Designing a minibinder for a Rivularia Knr4/Smi1-like protein

The starting design is a helical minibinder of 70 residues: SQEEEKQIIRRAFFLMEIVQSILSEEDAEEFEERFEELYEELKEALAAGDTEEFEEVKEEIYELFEEFRQ

Its target is a Knr4/Smi1-like domain-containing protein from an unclassified Rivularia: MSDLTDALNRIFDWLKKHPSEKYASVDVLQPGLSYEEIEIKVADLPFKLPEEVYELYQWRNGTCEGEEDFSKFFNGYAFLSLESAIEEYEELNWKSYWFPIFYLDSRDYLVVSCKSEELAPISRIYLGGGEDGELLFSSFTEMMFIIANSYESKAYL

Folding the sequences together gives this model.
Amino acid sequence: MSDLTDALNRIFDWLKKHPSEKYASVDVLQPGLSYEEIEIKVADLPFKLPEEVYELYQWRNGTCEGEEDFSKFFNGYAFLSLESAIEEYEELNWKSYWFPIFYLDSRDYLVVSCKSEELAPISRIYLGGGEDGELLFSSFTEMMFIIANSYESKAYL
Amino acid sequence: SQEEEKQIIRRAFFLMEIVQSILSEEDAEEFEERFEELYEELKEALAAGDTEEFEEVKEEIYELFEEFRQ
């Protein structure tokens, strides 16, 4: 089990034991995609998704779609299905290598920078903000690990 | 560097949101008020170029997070 999958499972397990309709739920996570399904869906993107993003979508394919009150994964963020992330990417006119993963309604996106084939640095982009974004984490694995630690009341690394 | 300090400020706010989301309404309100005071001090230290003060306030923020995550 990779470090990323381990962190994702720790978050999942914590949220399953501590359900919150207001901020987070794991009951609405959709089944992960196969590697081949991901390849087909992203074929027309102008970049290759980092391996961390492939691993993420193999783990789960976002929160349930079609609900009027967006289903949340953590901290009020919707986890965009790969299909929805691609739609948002095509509608957003930001840097061409920014790919949205999480969305907080009316406030911000958490995007990955798709310049590296291995790592996915994470930035926060506020709605109505400039094009530069705010870098938060150097990899998706780091972000998930810190979030898992925060839920489990463990010291930050 | 100023860029590293800016990233620390952004990460502190992000982590405050995570911690706040798991607290009771009463605890979340107190936590937010105390965090806002330290957060403004952190931004002021960055603006003043006061690295020693920045590190001191950063440590106070971590102590605040520890206090409420019990």

The binder lays helix 1 across the target's strand residues E134 to F137 and a helical surface that includes I146, I147 and Y151, while helix 3 reaches the target's loop at S153. All structures and binding effects here are computed predictions, not experimental observations. Each design is made from the best one so far, called the baseline, and its replacements carry forward only if it improves on that baseline.

Problem: What happens with S to E at position 21 and I to K at position 22, both in helix 1?

Solution: The design is predicted to bind worse. E21 settles against target N75, and the new lysine keeps isoleucine's contacts with target W14 and Y151. A charged side chain may suit this aromatic patch poorly, though either replacement could be responsible.

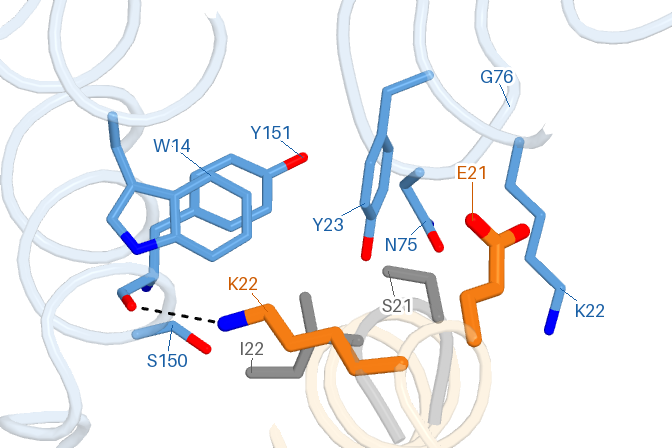
S to E at position 21 and I to K at position 22, with old side chains gray, new ones orange, and target residues including W14, N75 and Y151 blue. Throughout, dashed lines are the polar contacts of just the one model drawn; only those that persist from model to model count as bonds in the text.

Problem: How do L to F at position 15 and E to A at position 17 fare in helix 1?

Solution: The calculation disfavors them. F15 reaches beyond target I146 to S150, Y156 and L157, but A17 loses the salt bridges to target R107 and R124. Binder I18 and I22 also leave target Y151, so the losses may outweigh the added packing.

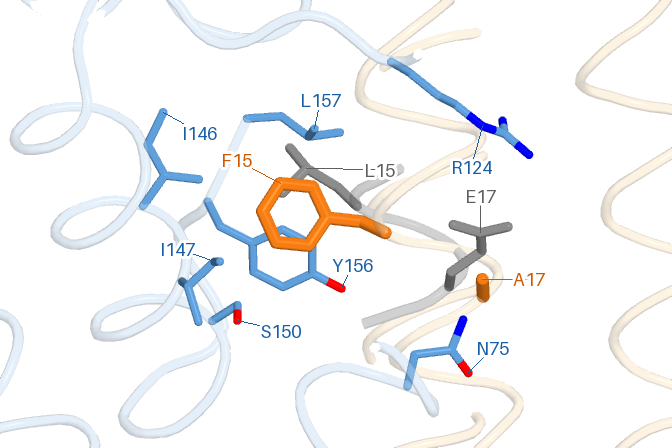
L to F at position 15 and E to A at position 17, with target R124, I146 and Y156.

Problem: What about R to N at position 10 and I to Q at position 18, along the same helix?

Solution: The predicted effect is positive, and both enter the baseline. N10 retains only the contact with target E134. Q18 stays against target N75 and Y151 while adding hydrogen bonds to the N75 backbone and S150. Its amide plausibly satisfies polar groups that isoleucine cannot, although the pair is judged together.

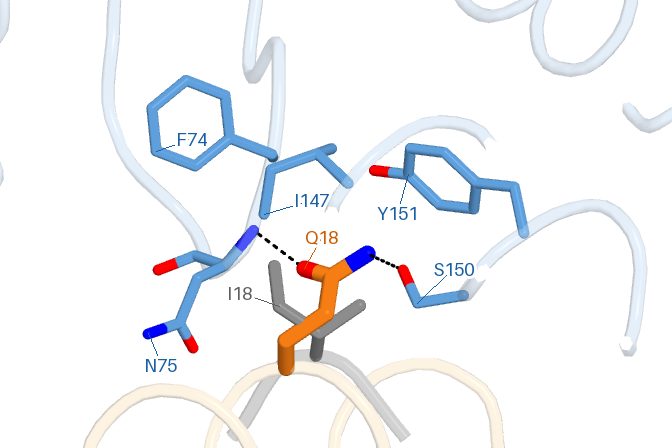
I to Q at position 18, with target N75, S150 and Y151.

Problem: What follows from N to R at position 10, with R to V at position 69 in helix 3?

Solution: This is predicted to diminish binding. R10 regains a hydrogen bond to the target's L135 backbone. V69 remains beside target S153 but loses arginine's bonds to the S150 and Y151 backbones, which a nonpolar side chain cannot supply.

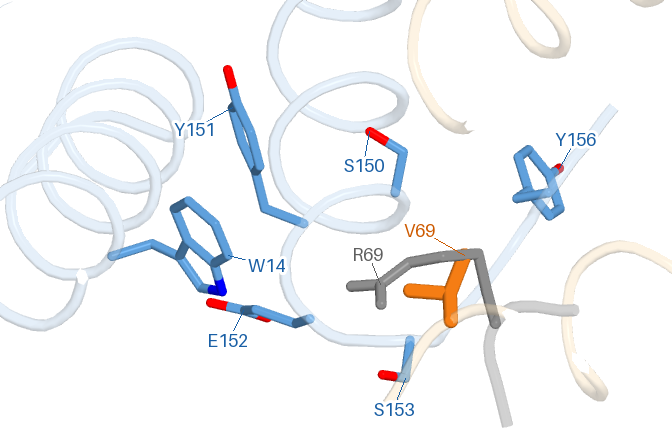
R to V at position 69, with target S150, Y151 and S153.

Problem: How does helix 3 respond to F to L at position 65 and R to E at position 69?

Solution: The design is predicted to bind far worse. L65 loses the contact with target Y156, and E69 trades hydrogen bonds to target S150, Y151 and S153 for contact with K154. Glutamate cannot donate hydrogen bonds to backbone carbonyls, which probably contributes.

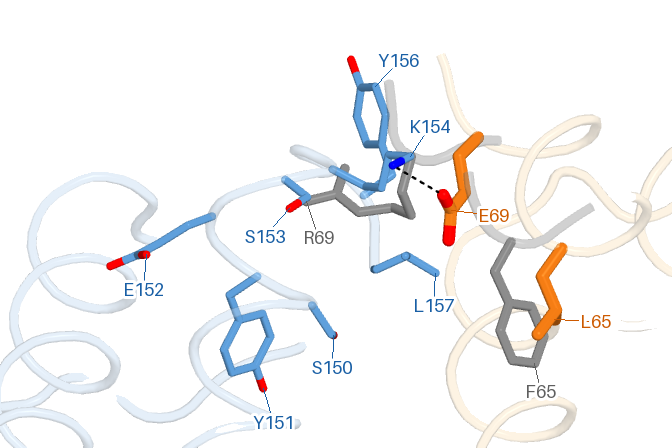
F to L at position 65 and R to E at position 69, with target S153, K154 and Y156.

Problem: What comes of Q to V at position 18, with S to D at position 24 in a loop?

Solution: The predicted effect is negative. V18 still touches target N75 and Y151 but lacks glutamine's hydrogen bonds, and binder R69 loses some of its own. Position 24 has no lasting target contact either way, so the missing bonds are the likelier cause.

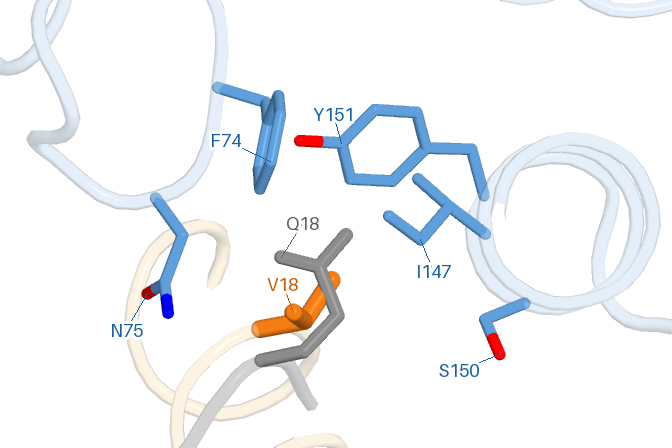
Q to V at position 18, with target N75, S150 and Y151.

Problem: What do V to F at position 19 and S to G at position 21 do in helix 1?

Solution: They are strongly disfavored by the calculation. F19 loses valine's contact with target Y156. G21 gains a backbone hydrogen bond to target K22, but binder Q18 and R69 both lose hydrogen bonding. A bulky ring and a flexible glycine may unsettle the helix.

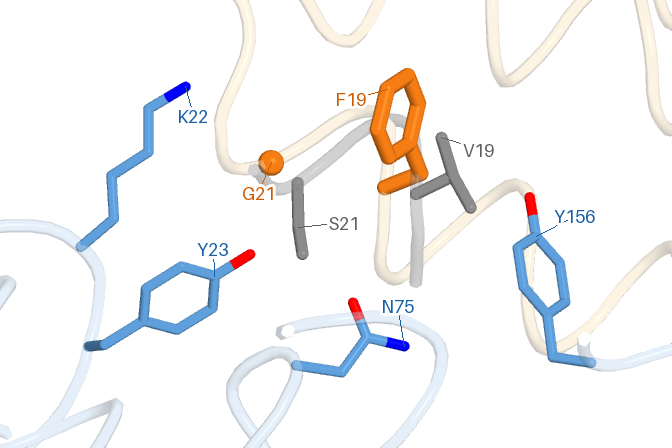
V to F at position 19 and S to G at position 21, with target K22, N75 and Y156.

Problem: What is the effect of N to G at position 10 and E to M at position 17?

Solution: The pair is predicted to diminish binding. G10 only grazes target E134 and L136. M17 rests against target Y77 but gives up a hydrogen bond to N75 and the salt bridge to R124, suggesting that nonpolar contact is a poor substitute here.

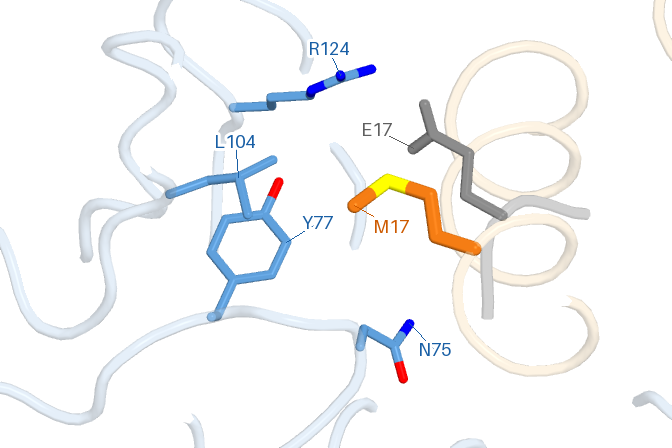
E to M at position 17, with target N75, Y77 and R124.

Problem: How about R to Q at position 11 in helix 1, with R to G at position 69?

Solution: The calculation disfavors this design. Q11 keeps the contacts with target L136 and F137 but loses I146 and, being neutral, the E142 salt bridge. G69 forfeits the hydrogen bonds around target S153. Either loss could matter.

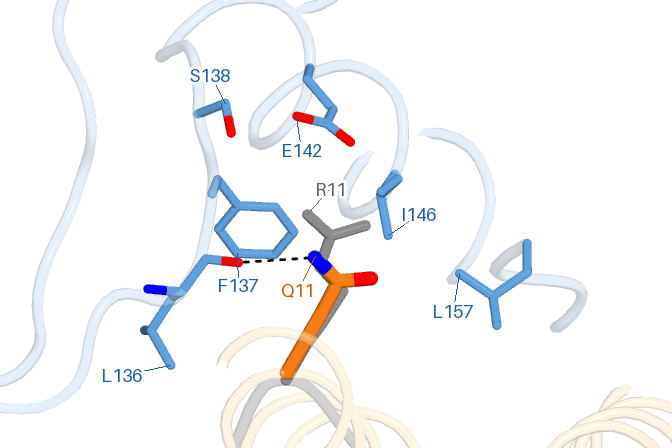
R to Q at position 11, with target F137, E142 and I146.

Problem: What results from Q to M at position 7 in helix 1 and Y to K at position 62 in helix 3?

Solution: Together they are predicted to boost binding, and both join the baseline. M7 gives up a hydrogen bond to the target's L136 backbone but extends its packing from L135 and L136 to F137. K62 lies against target L157, which tyrosine only brushes, and binder N10 gains a bond to the target's L135 backbone. Better nonpolar coverage at either site may explain the gain.

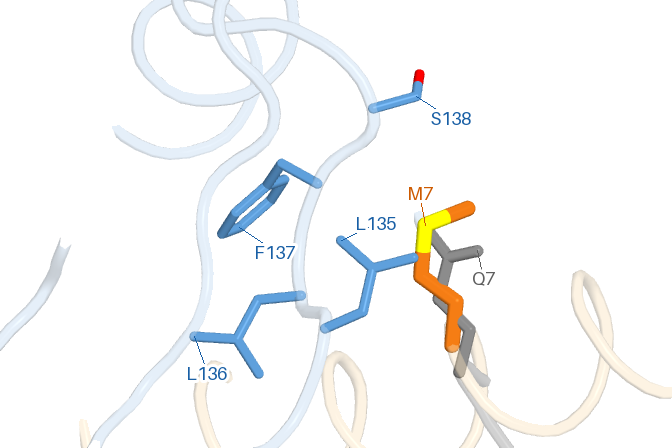
Q to M at position 7, with target L135, L136 and F137.

Problem: Where do R to I at position 11 and I to M at position 22 lead?

Solution: The predicted effect is negative. I11 keeps only target F137, losing arginine's backbone hydrogen bonds, its E142 salt bridge and its reach to I146 and L157. M22 adds target W14, but binder F14 slips from target Y77 and L110. Isoleucine apparently lacks the length and charge that suit position 11.

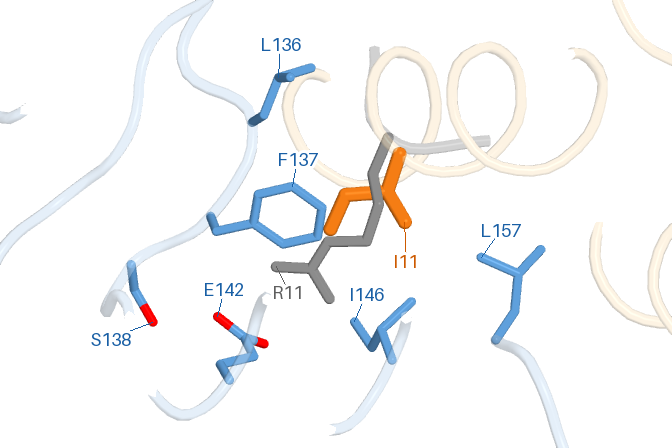
R to I at position 11, with target F137, E142 and L157.

Problem: What does I to L at position 22 do alone?

Solution: It is favored by the calculation and becomes part of the baseline. Leucine keeps the contact with target Y151 and drops the one with Y23. The contacts do not explain the gain, though leucine's greater preference for helices might.

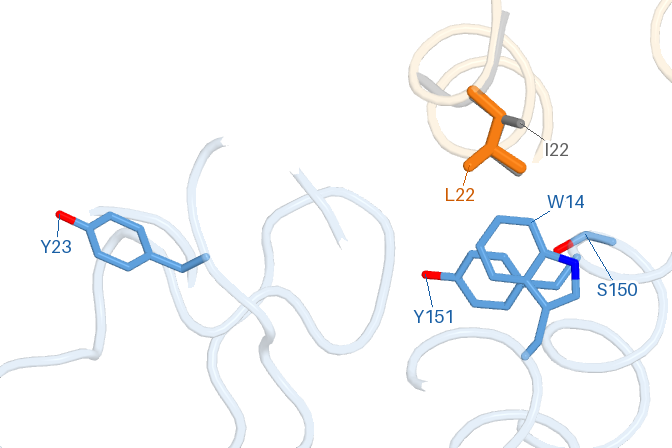
I to L at position 22, with target W14, Y23 and Y151.

Problem: How do L to F at position 15 and L to F at position 22 compare with the baseline?

Solution: The design is predicted to bind worse. F15 adds target F137, I147 and Y156, while F22 shifts from target Y151 to Y23. Binder R11 loses some packing and Q18 loses its bond to the target's N75 backbone, so the larger rings may displace their neighbors.

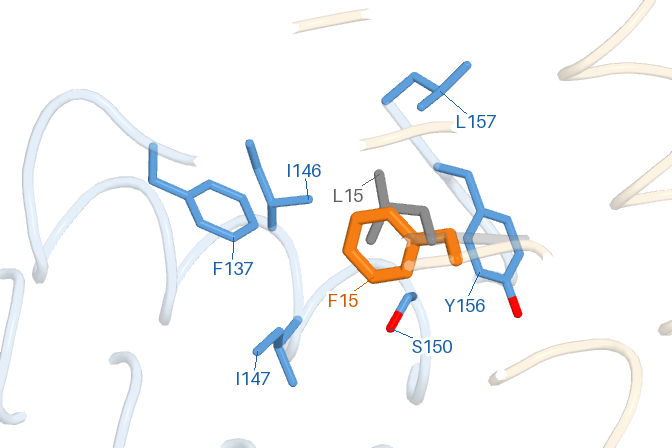
L to F at position 15, with target F137, I146 and Y156.

Problem: What happens with F to H at position 14, in the middle of helix 1?

Solution: The predicted effect is strongly negative. Phenylalanine nestles among target F74, Y77, L110, L136, F137 and I147, whereas the histidine design cannot be placed reliably on the target. Its contacts are therefore unknown, but a polar ring probably suits this hydrophobic pocket badly.

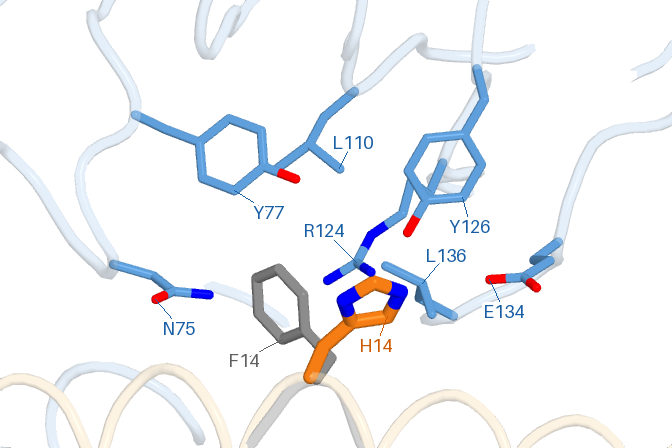
F to H at position 14, laid onto the earlier design's pose, with target Y77, L110 and L136.

Problem: How does Q to S at position 18 fare?

Solution: It is predicted to diminish binding. Serine forms a hydrogen bond with target N75 but loses those to the N75 backbone and S150, and binder F14 parts from target F74. Reach seems to matter here as well as polarity.

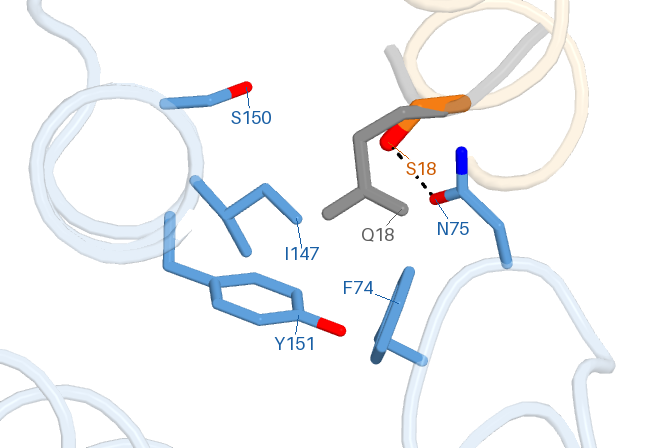
Q to S at position 18, with target F74, N75 and S150.

Problem: What about R to Q at position 11 with F to I at position 14?

Solution: The calculation strongly disfavors the pair. Q11 again loses the salt bridge to target E142. I14 makes a backbone hydrogen bond to target N75 but retains only L136 from the pocket, which a smaller, branched side chain probably cannot fill.

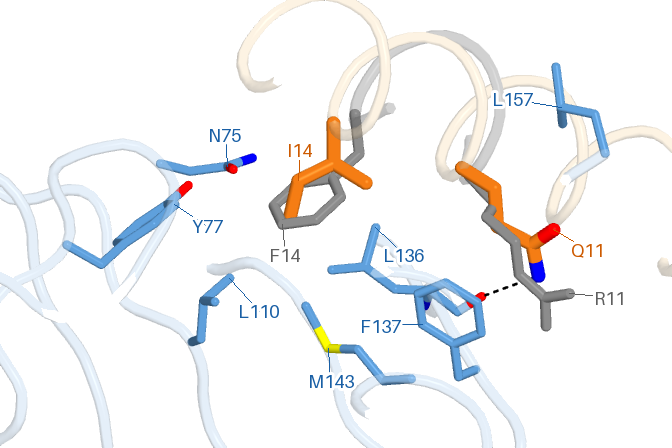
R to Q at position 11 and F to I at position 14, with target N75, L136 and F137.

The best design carries Q to M at position 7, R to N at position 10, I to Q at position 18, I to L at position 22 and Y to K at position 62. It is predicted to bind far better than the start, with a confidently modelled interface. Its sequence is: SQEEEKMIINRAFFLMEQVQSLLSEEDAEEFEERFEELYEELKEALAAGDTEEFEEVKEEIKELFEEFRQ

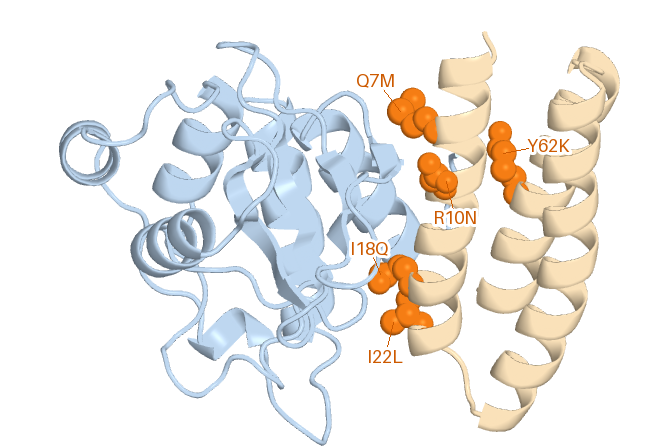
The whole final complex, with the target pale blue, the binder pale orange and side chains that differ from the start as orange spheres.

The predictions favor a binder whose helix 1 fills the target's hydrophobic pocket with F14 and flanks it with long polar side chains: R11 for target E142, E17 for target R124, and Q18 between target N75 and S150. Leucine suits position 22, against target Y151. On helix 3, R69 supplies hydrogen bonds to the target backbone at S150 and Y151. Binder M7 on the target strand and K62 beside target L157 are favored as a pair, and N10 is favored in company with Q18.

The clearest things to avoid, according to the predictions, are histidine at position 14 and serine at position 18. Paired replacements also argue, less directly, against removing the charges at positions 11, 17 and 69, placing lysine at 22, putting glycine into the helices, or adding bulky rings at 15, 19 and 22.